# Fitting a nanobody to the ribonuclease P protein

Target, the ribonuclease P protein component from the Patescibacteria group: MLSAKHRLRHEKDIKALFAEGKGVFDAVCGLKYRKNGLSDSRFAVVVGTKVSKSAVDRNKVRRRIRSVLEARMDAIKPGYDVAFLVRPGAIKKDFKAIETAVVSSLTRAKLL

Starting nanobody: EVQLVESGGGLVQAGGSLRLSCVASGISLSDSFNAWYRQPPGNERDWVATIWVVYEFYADSVKGRFTVSRDNAKNTLYLQMNSLEPEDTATYYCWDSRAKIWGQGTLVTVSS

A model of the two together, with the target as the first chain:
């Protein structure tokens, strides 16, 4: 579970990523990010119902992505708002594939 | 060699509809973040909508009236604009995140 200071929760702040943010993507997720002017980076993991109708499956992939972020929080560049948008195919991926994609996306965004 | 070309702009009465198109060449729009922005006369460029995979996001000012879509087979991004208001008068630009390019824009004028 991400601590509260690392949670990007407000719709206004998430929408700002699409108005002003940069993006990268791969086979598992798309990443939108921008500087936030805060001391900490904040993360949202978005899994739409079009990705899976199963709330259990959607929550599972959210937990997996959050676990990858938690394990690397000290190495992730601070001061960014970041949203992960999960692809339909990501539900079927194992944890290692999800981890590799999250790390790759953060690296290509120069946040790792 | 890489281009985005917008079309479909013009003069329309308030309450009317227009459909803008943005045809990409030299790149594929599939799997990219694509967006529409608009620049009202004498004002800054404003975000309108973003599409990625199954996700669509809209500025509050257009939500419920505009719809972004993409036809990957035609390599074309669309913006369907309904219930147009004079405040929608602007040059509309499409954006592709992978190539990091803008189109040249298409002018929409909404008269009362």
């Amino acid at each position: 579970m991400l601590s509260a200071k690392h949670r990007l929760r407000h719709e206004k702040d998430i929408k700002a990523l699409f108005a002003e943010g940069k993006g990268v993507f791969d086979a598992v997720c798309g990443l939108k990010y921008r500087k936030n002017g805060l001391s900490d980076s904040r993360f949202a993991v978005v899994v739409g119902t079009k990705v899976s109708k199963s709330a259990v499956d959607r929550n599972k992939v959210r937990r997996r992505i959050r676990s990858v972020l938690e394990a690397r929080m000290d190495a992730i560049k601070p001061g960014y708002d970041v949203a992960f948008l999960v692809r339909p195919g990501a539900i079927k991926k194992d944890f290692k594939a999800i981890e590799t994609a999250v790390v790759s996306s953060l690296t290509r965004a120069k946040l790792l | 060699e890489v281009q985005l070309v917008e079309s479909g702009g013009g003069l329309v009465q308030a309450g009317g509809s227009l459909r803008l198109s943005c045809v990409a060449s030299g790149i594929s729009l599939s799997d990219s973040f694509n967006a529409w922005y608009r620049q009202p006369p004498g004002n800054e460029r404003d975000w309108v909508a973003t599409i990625w995979v199954v996700y669509e996001f809209y500025a509050d000012s257009v939500k419920g009236r505009f719809t972004v879509s993409r036809d990957n087979a035609k390599n074309t991004l669309y913006l369907q604009m309904n219930s147009l208001e004079p405040e929608d008068t602007a040059t509309y630009y499409c954006w592709d995140s992978r190539a990091k390019i803008w189109g040249q824009g298409t002018l929409v004028t909404v008269s009362s």

The site spans the target's strands (Phe25, Gly30, Val46, Leu85), a helix (Lys15, Phe18) and loop residue Arg87. The binder meets it with both CDR loops and framework. Numbering is sequential along each chain.

All structures and binding effects here are computed estimates that await experimental confirmation.

## Candidate 1

Does S32D/F33S/V54T improve complementarity with the target?

Result: No, predicted binding is far worse than at the start.

Binder Phe33, in CDR1, lies against target Phe25, Gly30, Lys32 and Leu85, whereas the variant finds no reliable placement. Serine probably leaves that patch uncovered, though the accompanying mutations may contribute.

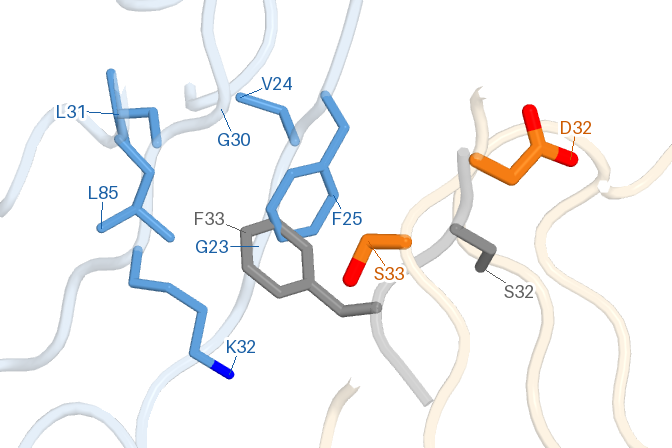
F33S and S32D near target Phe25, Lys32 and Leu85, with old side chains gray, new ones orange and target residues blue. In every panel, a dashed line is a polar contact in that particular model; some don't hold up in repeat predictions, and the text doesn't count them.

## Candidate 2

How would you characterise the effect of V54I/Y55D/Y58P?

Result: Unfavourable; predicted binding suffers greatly.

Binder Tyr55, in CDR2, hydrogen-bonds to the backbone of target Val46, Gly48 and Val86 and rests against Leu85. Aspartate is probably too short and polar to substitute, and proline may distort the binder's backbone. No convincing complex emerges.

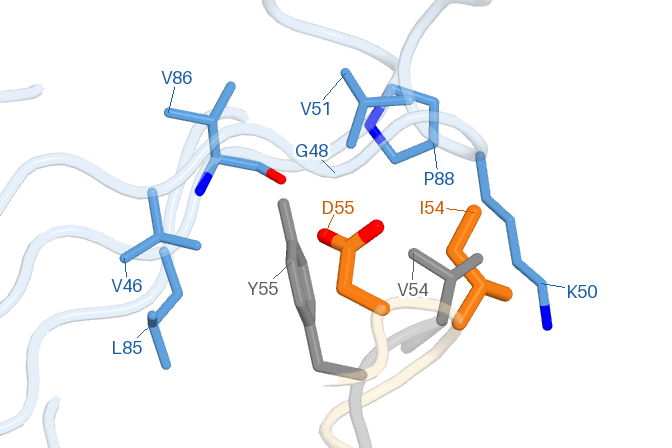
Y55D and V54I near target Val46, Lys50 and Val86.

## Candidate 3

Would you expect Y55W/R98S to destabilise the complex?

Result: Yes, it is predicted to be severely destabilised.

Tryptophan is bulkier than binder Tyr55 and lacks its hydroxyl, while serine removes the long CDR3 side chain touching target Phe25. Either could explain why the variant has no dependable binding position.

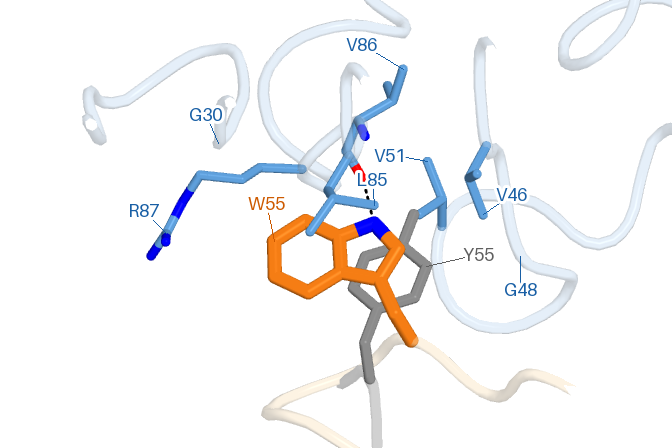
Y55W near target Val46, Gly48 and Val86.

## Candidate 4

Is D31R/F33L/Y55D a stronger binder than the current lead?

Result: No, it is predicted to be far weaker.

Binder Asp31 forms a salt bridge with target Arg87, so arginine would bring like charges together. Aromatic rings also disappear from both CDR1 and CDR2. Without a trustworthy complex, these causes remain inferences.

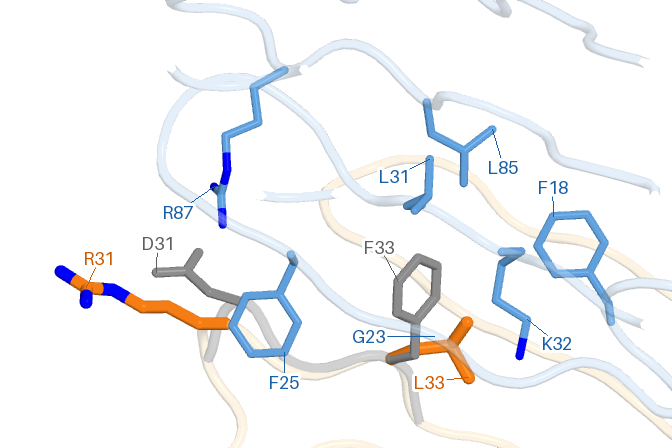
F33L and D31R, overlaid on the lead's pose, near target Phe25 and Arg87.

## Candidate 5

Does W52F/E56A/F57I improve the fit to the target?

Result: Yes, predicted binding improves, and this becomes the current lead.

In CDR2, Phe52 keeps tryptophan's contacts with target Phe25, Cys29, Gly30, Leu85 and Arg87. Binder Ile57 retains target Phe18 but loses Leu85, while binder Val53 gains target Arg87. Binder position 56 makes no lasting contact before or after. Smaller hydrophobic groups may seat the loop better, but no single mutation can take the credit.

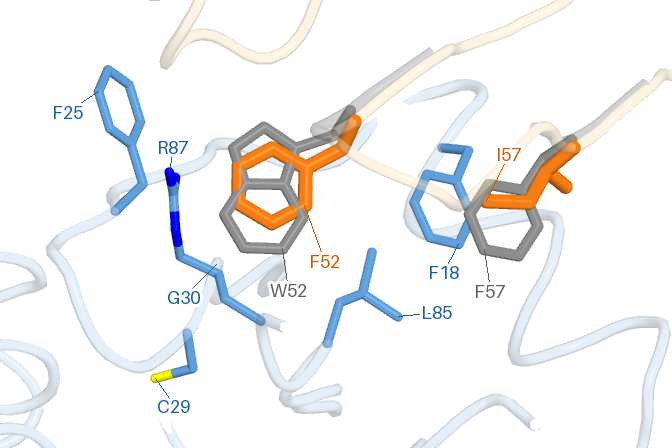
W52F and F57I near target Phe18, Phe25 and Leu85.

## Candidate 6

What effect does D31Y/Y55I/S97R have on binding?

Result: Unfavourable; modelled binding falls sharply.

The binder gives up the charge that pairs with target Arg87, and isoleucine cannot supply tyrosine's hydrogen bonds to the target backbone. These losses plausibly explain why its placement becomes uncertain.

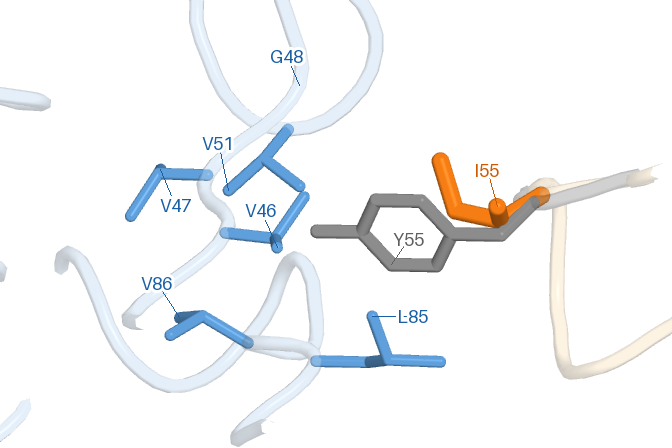
Y55I, overlaid on the lead's pose, near target Val46, Gly48 and Val86.

## Candidate 7

Would S28T/I57V destabilise the complex?

Result: Yes, a large destabilisation is predicted.

Binder Ser28 has no persistent target contact, and valine merely shortens the side chain meeting target Phe18. Yet no reliable complex forms, a change the contacts do not explain.

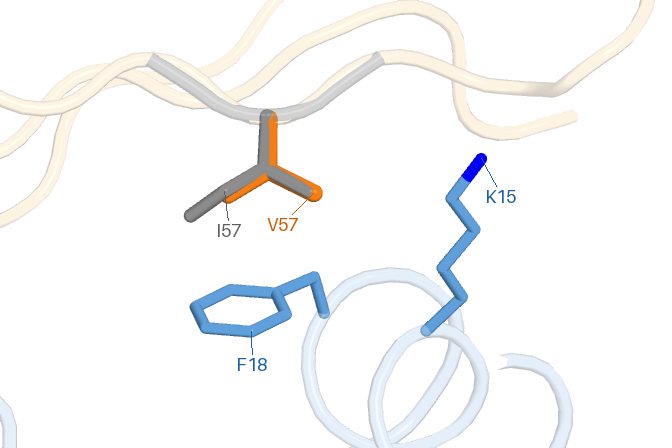
I57V, overlaid on the lead's pose, near target Lys15 and Phe18.

## Candidate 8

Does S32F/I57L/S97G bind more strongly than the current lead?

Result: No, predicted binding is weaker.

Binder positions 32 and 57 still touch target Phe25 and Phe18 respectively, but binder Phe33 and Phe52 lose target Phe25. The added ring may displace them. New contacts, including a salt bridge from binder Lys63 to target Glu11, apparently do not compensate.

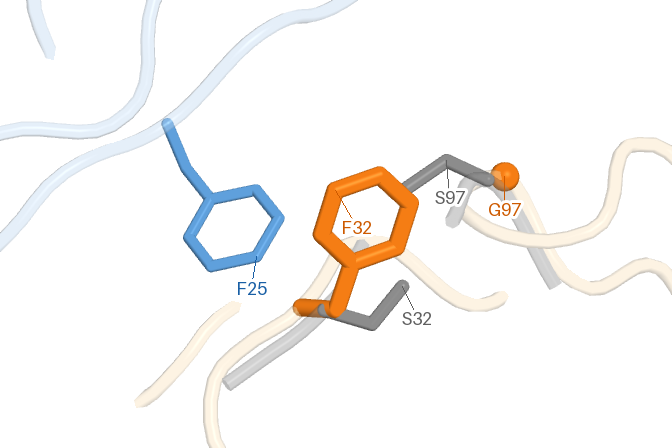
S32F and S97G near target Phe25.

## Candidate 9

Does T50I/F52K/Y55F improve complementarity?

Result: No, computed binding worsens greatly.

Binder Lys52 brings charge to a largely nonpolar patch, Phe55 lacks the hydrogen-bonding hydroxyl, and Ile50 enlarges a side chain facing target Phe18. Any of these might account for the lack of a settled binding position.

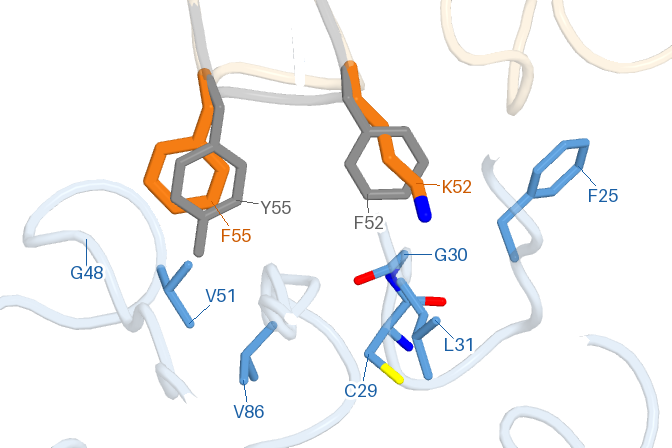
Y55F and F52K, overlaid on the lead's pose, near target Phe25, Gly48 and Val86.

## Candidate 10

How would you describe the effect of F52L/I57F?

Result: Unfavourable; predicted binding suffers heavily.

The variant cannot be placed reliably. Binder Phe57 is tolerated in the starting design, so suspicion falls on Leu52, which lacks a flat ring to lay over target Cys29 and Gly30.

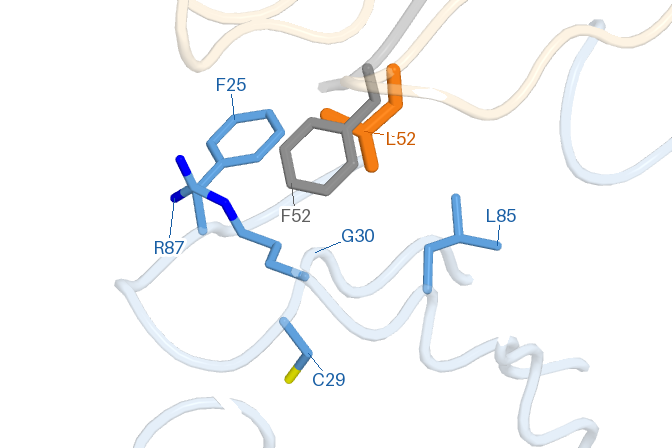
F52L near target Phe25, Cys29 and Gly30.

## Candidate 11

Should we expect S32L/F52Q to destabilise the complex?

Result: Yes, modelled stability drops steeply.

Binder Ser32 and Phe52 both touch target Phe25. Enlarging the first and making the second polar probably disrupts that packing, and no well-defined complex remains.

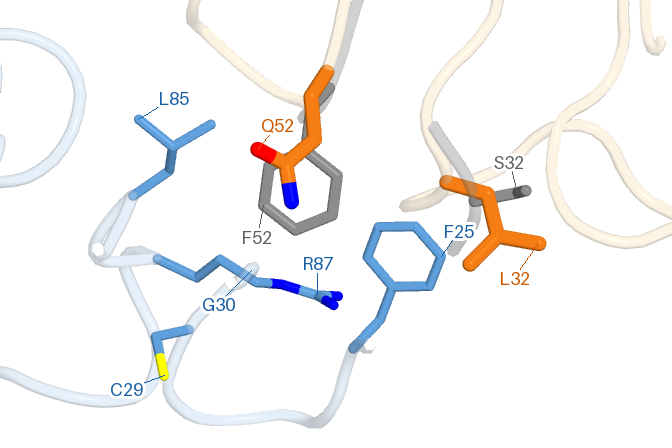
F52Q and S32L near target Phe25, Gly30 and Leu85.

## Candidate 12

Is F52M/Y55H a stronger binder than the current lead?

Result: No, it is predicted to be much weaker.

Methionine is hydrophobic but flexible, and histidine probably cannot reach the target backbone as tyrosine does. The binding geometry is too uncertain to check either explanation.

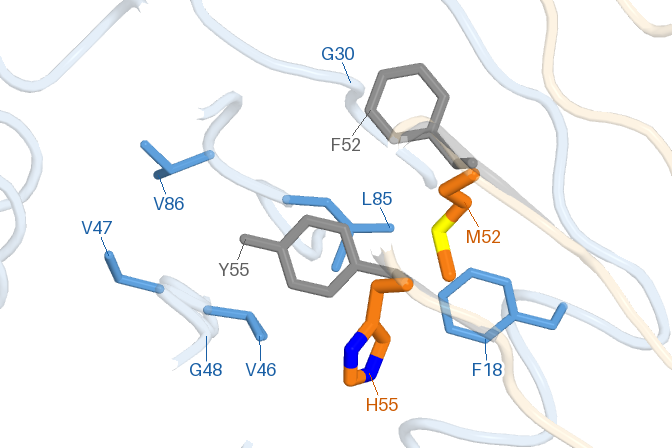
Y55H and F52M, overlaid on the lead's pose, near target Gly30, Val46 and Val86.

## Candidate 13

Does F52L/I57M make the interface more complementary?

Result: No, predicted binding is far worse.

Binder Leu52 again yields no credible complex, now with a different residue at 57. This strengthens the case for a ring at 52, although disturbing the contact with target Phe18 may also matter.

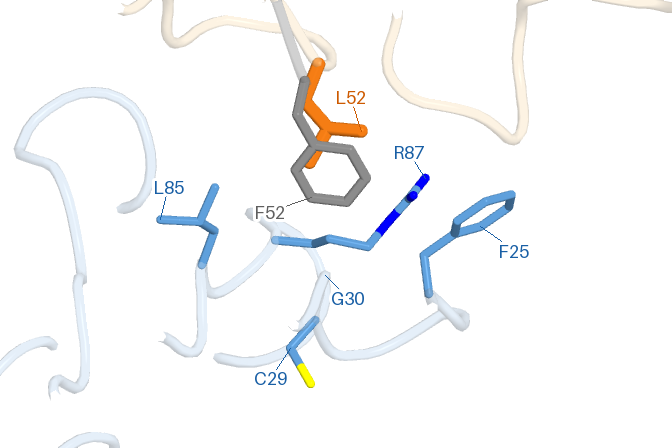
F52L, overlaid on the lead's pose, near target Phe25, Leu85 and Arg87.

## Candidate 14

How does D31E/Y58W affect binding?

Result: Neutral; predicted binding is about the same, and the current lead stays.

Binder Glu31 preserves the salt bridge to target Arg87. Binder position 58 hydrogen-bonds to target Lys15 through its own backbone, which probably explains why it accepts tryptophan.

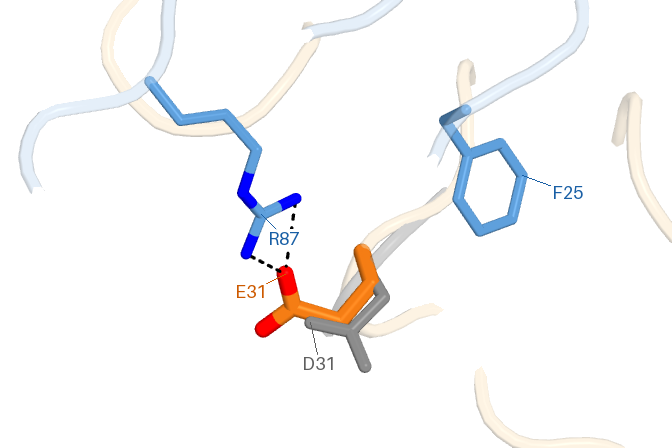
D31E near target Phe25 and Arg87.

## Candidate 15

Would you expect D31I/F33Q/F52V to destabilise the complex?

Result: Yes, the predicted destabilisation is large.

The binder loses its acidic partner for target Arg87 and the rings covering target Phe25 and Gly30. Too little probably remains there to define a binding position.

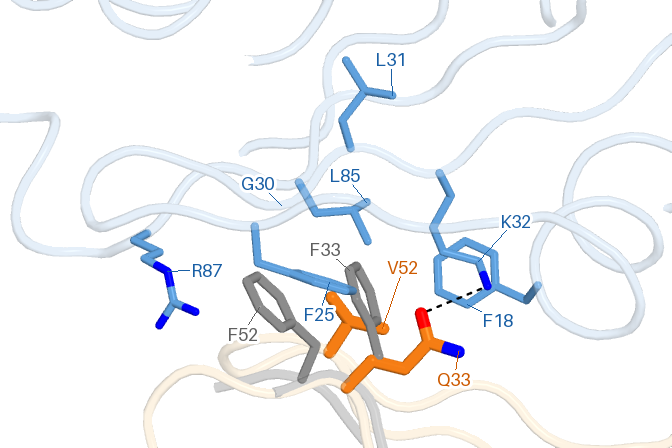
F33Q and F52V near target Phe25, Gly30 and Leu85.

## Candidate 16

Is S97D/K100E a stronger binder than the current lead?

Result: Yes, it is predicted to be stronger, and becomes the current lead.

In CDR3, Ser97 only grazes target Phe25, and Lys100 has no regular partner. Binder Asp97 now touches target Lys22, hydrogen-bonds to the Gly23 backbone and forms a salt bridge with Lys32. Binder Glu100 pairs with target Lys22. Acidic groups appear to suit this positive edge.

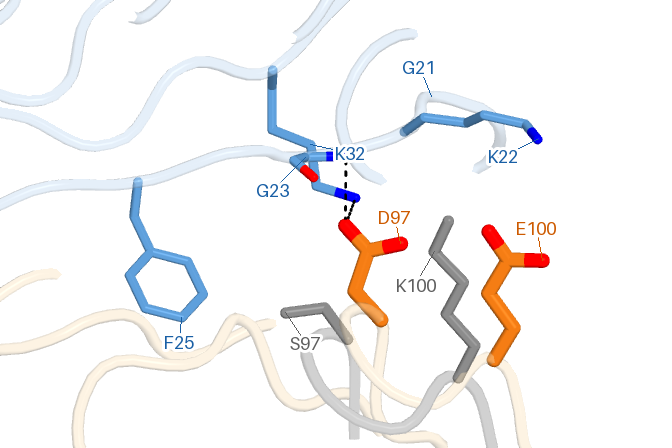
S97D and K100E near target Lys22, Gly23 and Lys32.

## Candidate 17

Does D97N/A99K improve the fit at the interface?

Result: Yes, predicted binding improves, and both mutations are kept.

Binder Asn97 retains the hydrogen bond to target Gly23 but gives up Lys22 and Lys32, suggesting that its charge is dispensable. Binder Phe33 regains target Phe25, lost in the previous step. Binder position 99 makes no lasting contact either way, so the contacts only partly explain the gain.

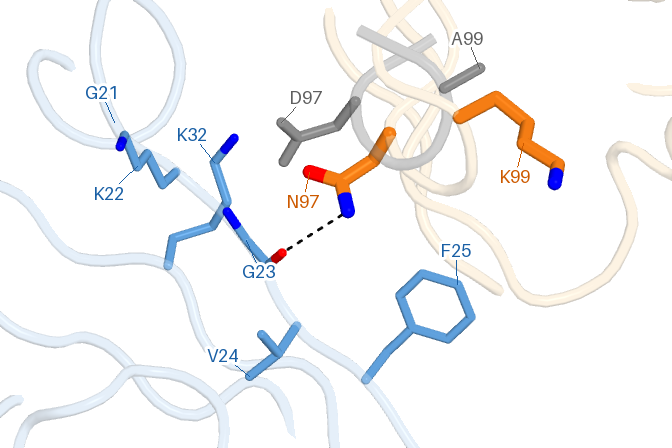
D97N and A99K near target Lys22, Gly23 and Lys32.

## What the target wants

The best design is candidate 17, which carries W52F/E56A/F57I/S97N/A99K/K100E and is predicted to bind far better than the start.

Final sequence: EVQLVESGGGLVQAGGSLRLSCVASGISLSDSFNAWYRQPPGNERDWVATIFVVYAIYADSVKGRFTVSRDNAKNTLYLQMNSLEPEDTATYYCWDNRKEIWGQGTLVTVSS

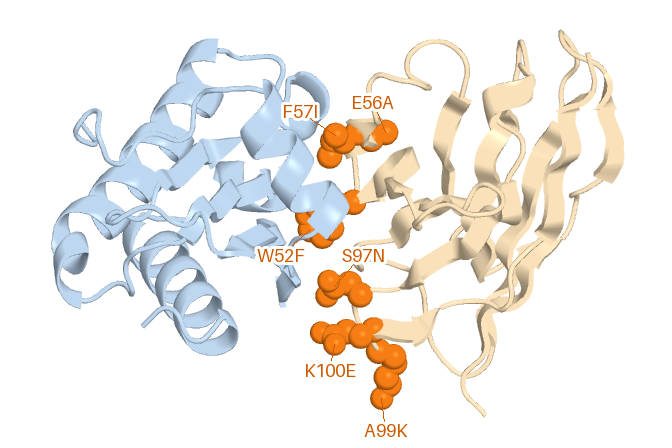
The final complex, with the target pale blue, the binder pale orange and side chains that differ from the start as orange spheres.

The predictions favour aromatic binder residues against the target's strands: Phe33, phenylalanine or tryptophan at 52, and Tyr55 with its hydrogen bonds to the backbone. Binder Trp47, Thr50 and Ile57 cover target Phe18. Around this core, they favour an acid at binder 31 facing target Arg87, and a hydrogen-bonding side chain at binder 97 facing target Gly23.

They argue against replacing binder Tyr55, removing the rings at 33 or 52, or assuming that similar hydrophobic residues are interchangeable at 57. Because every candidate combines mutations, each of these preferences remains an inference.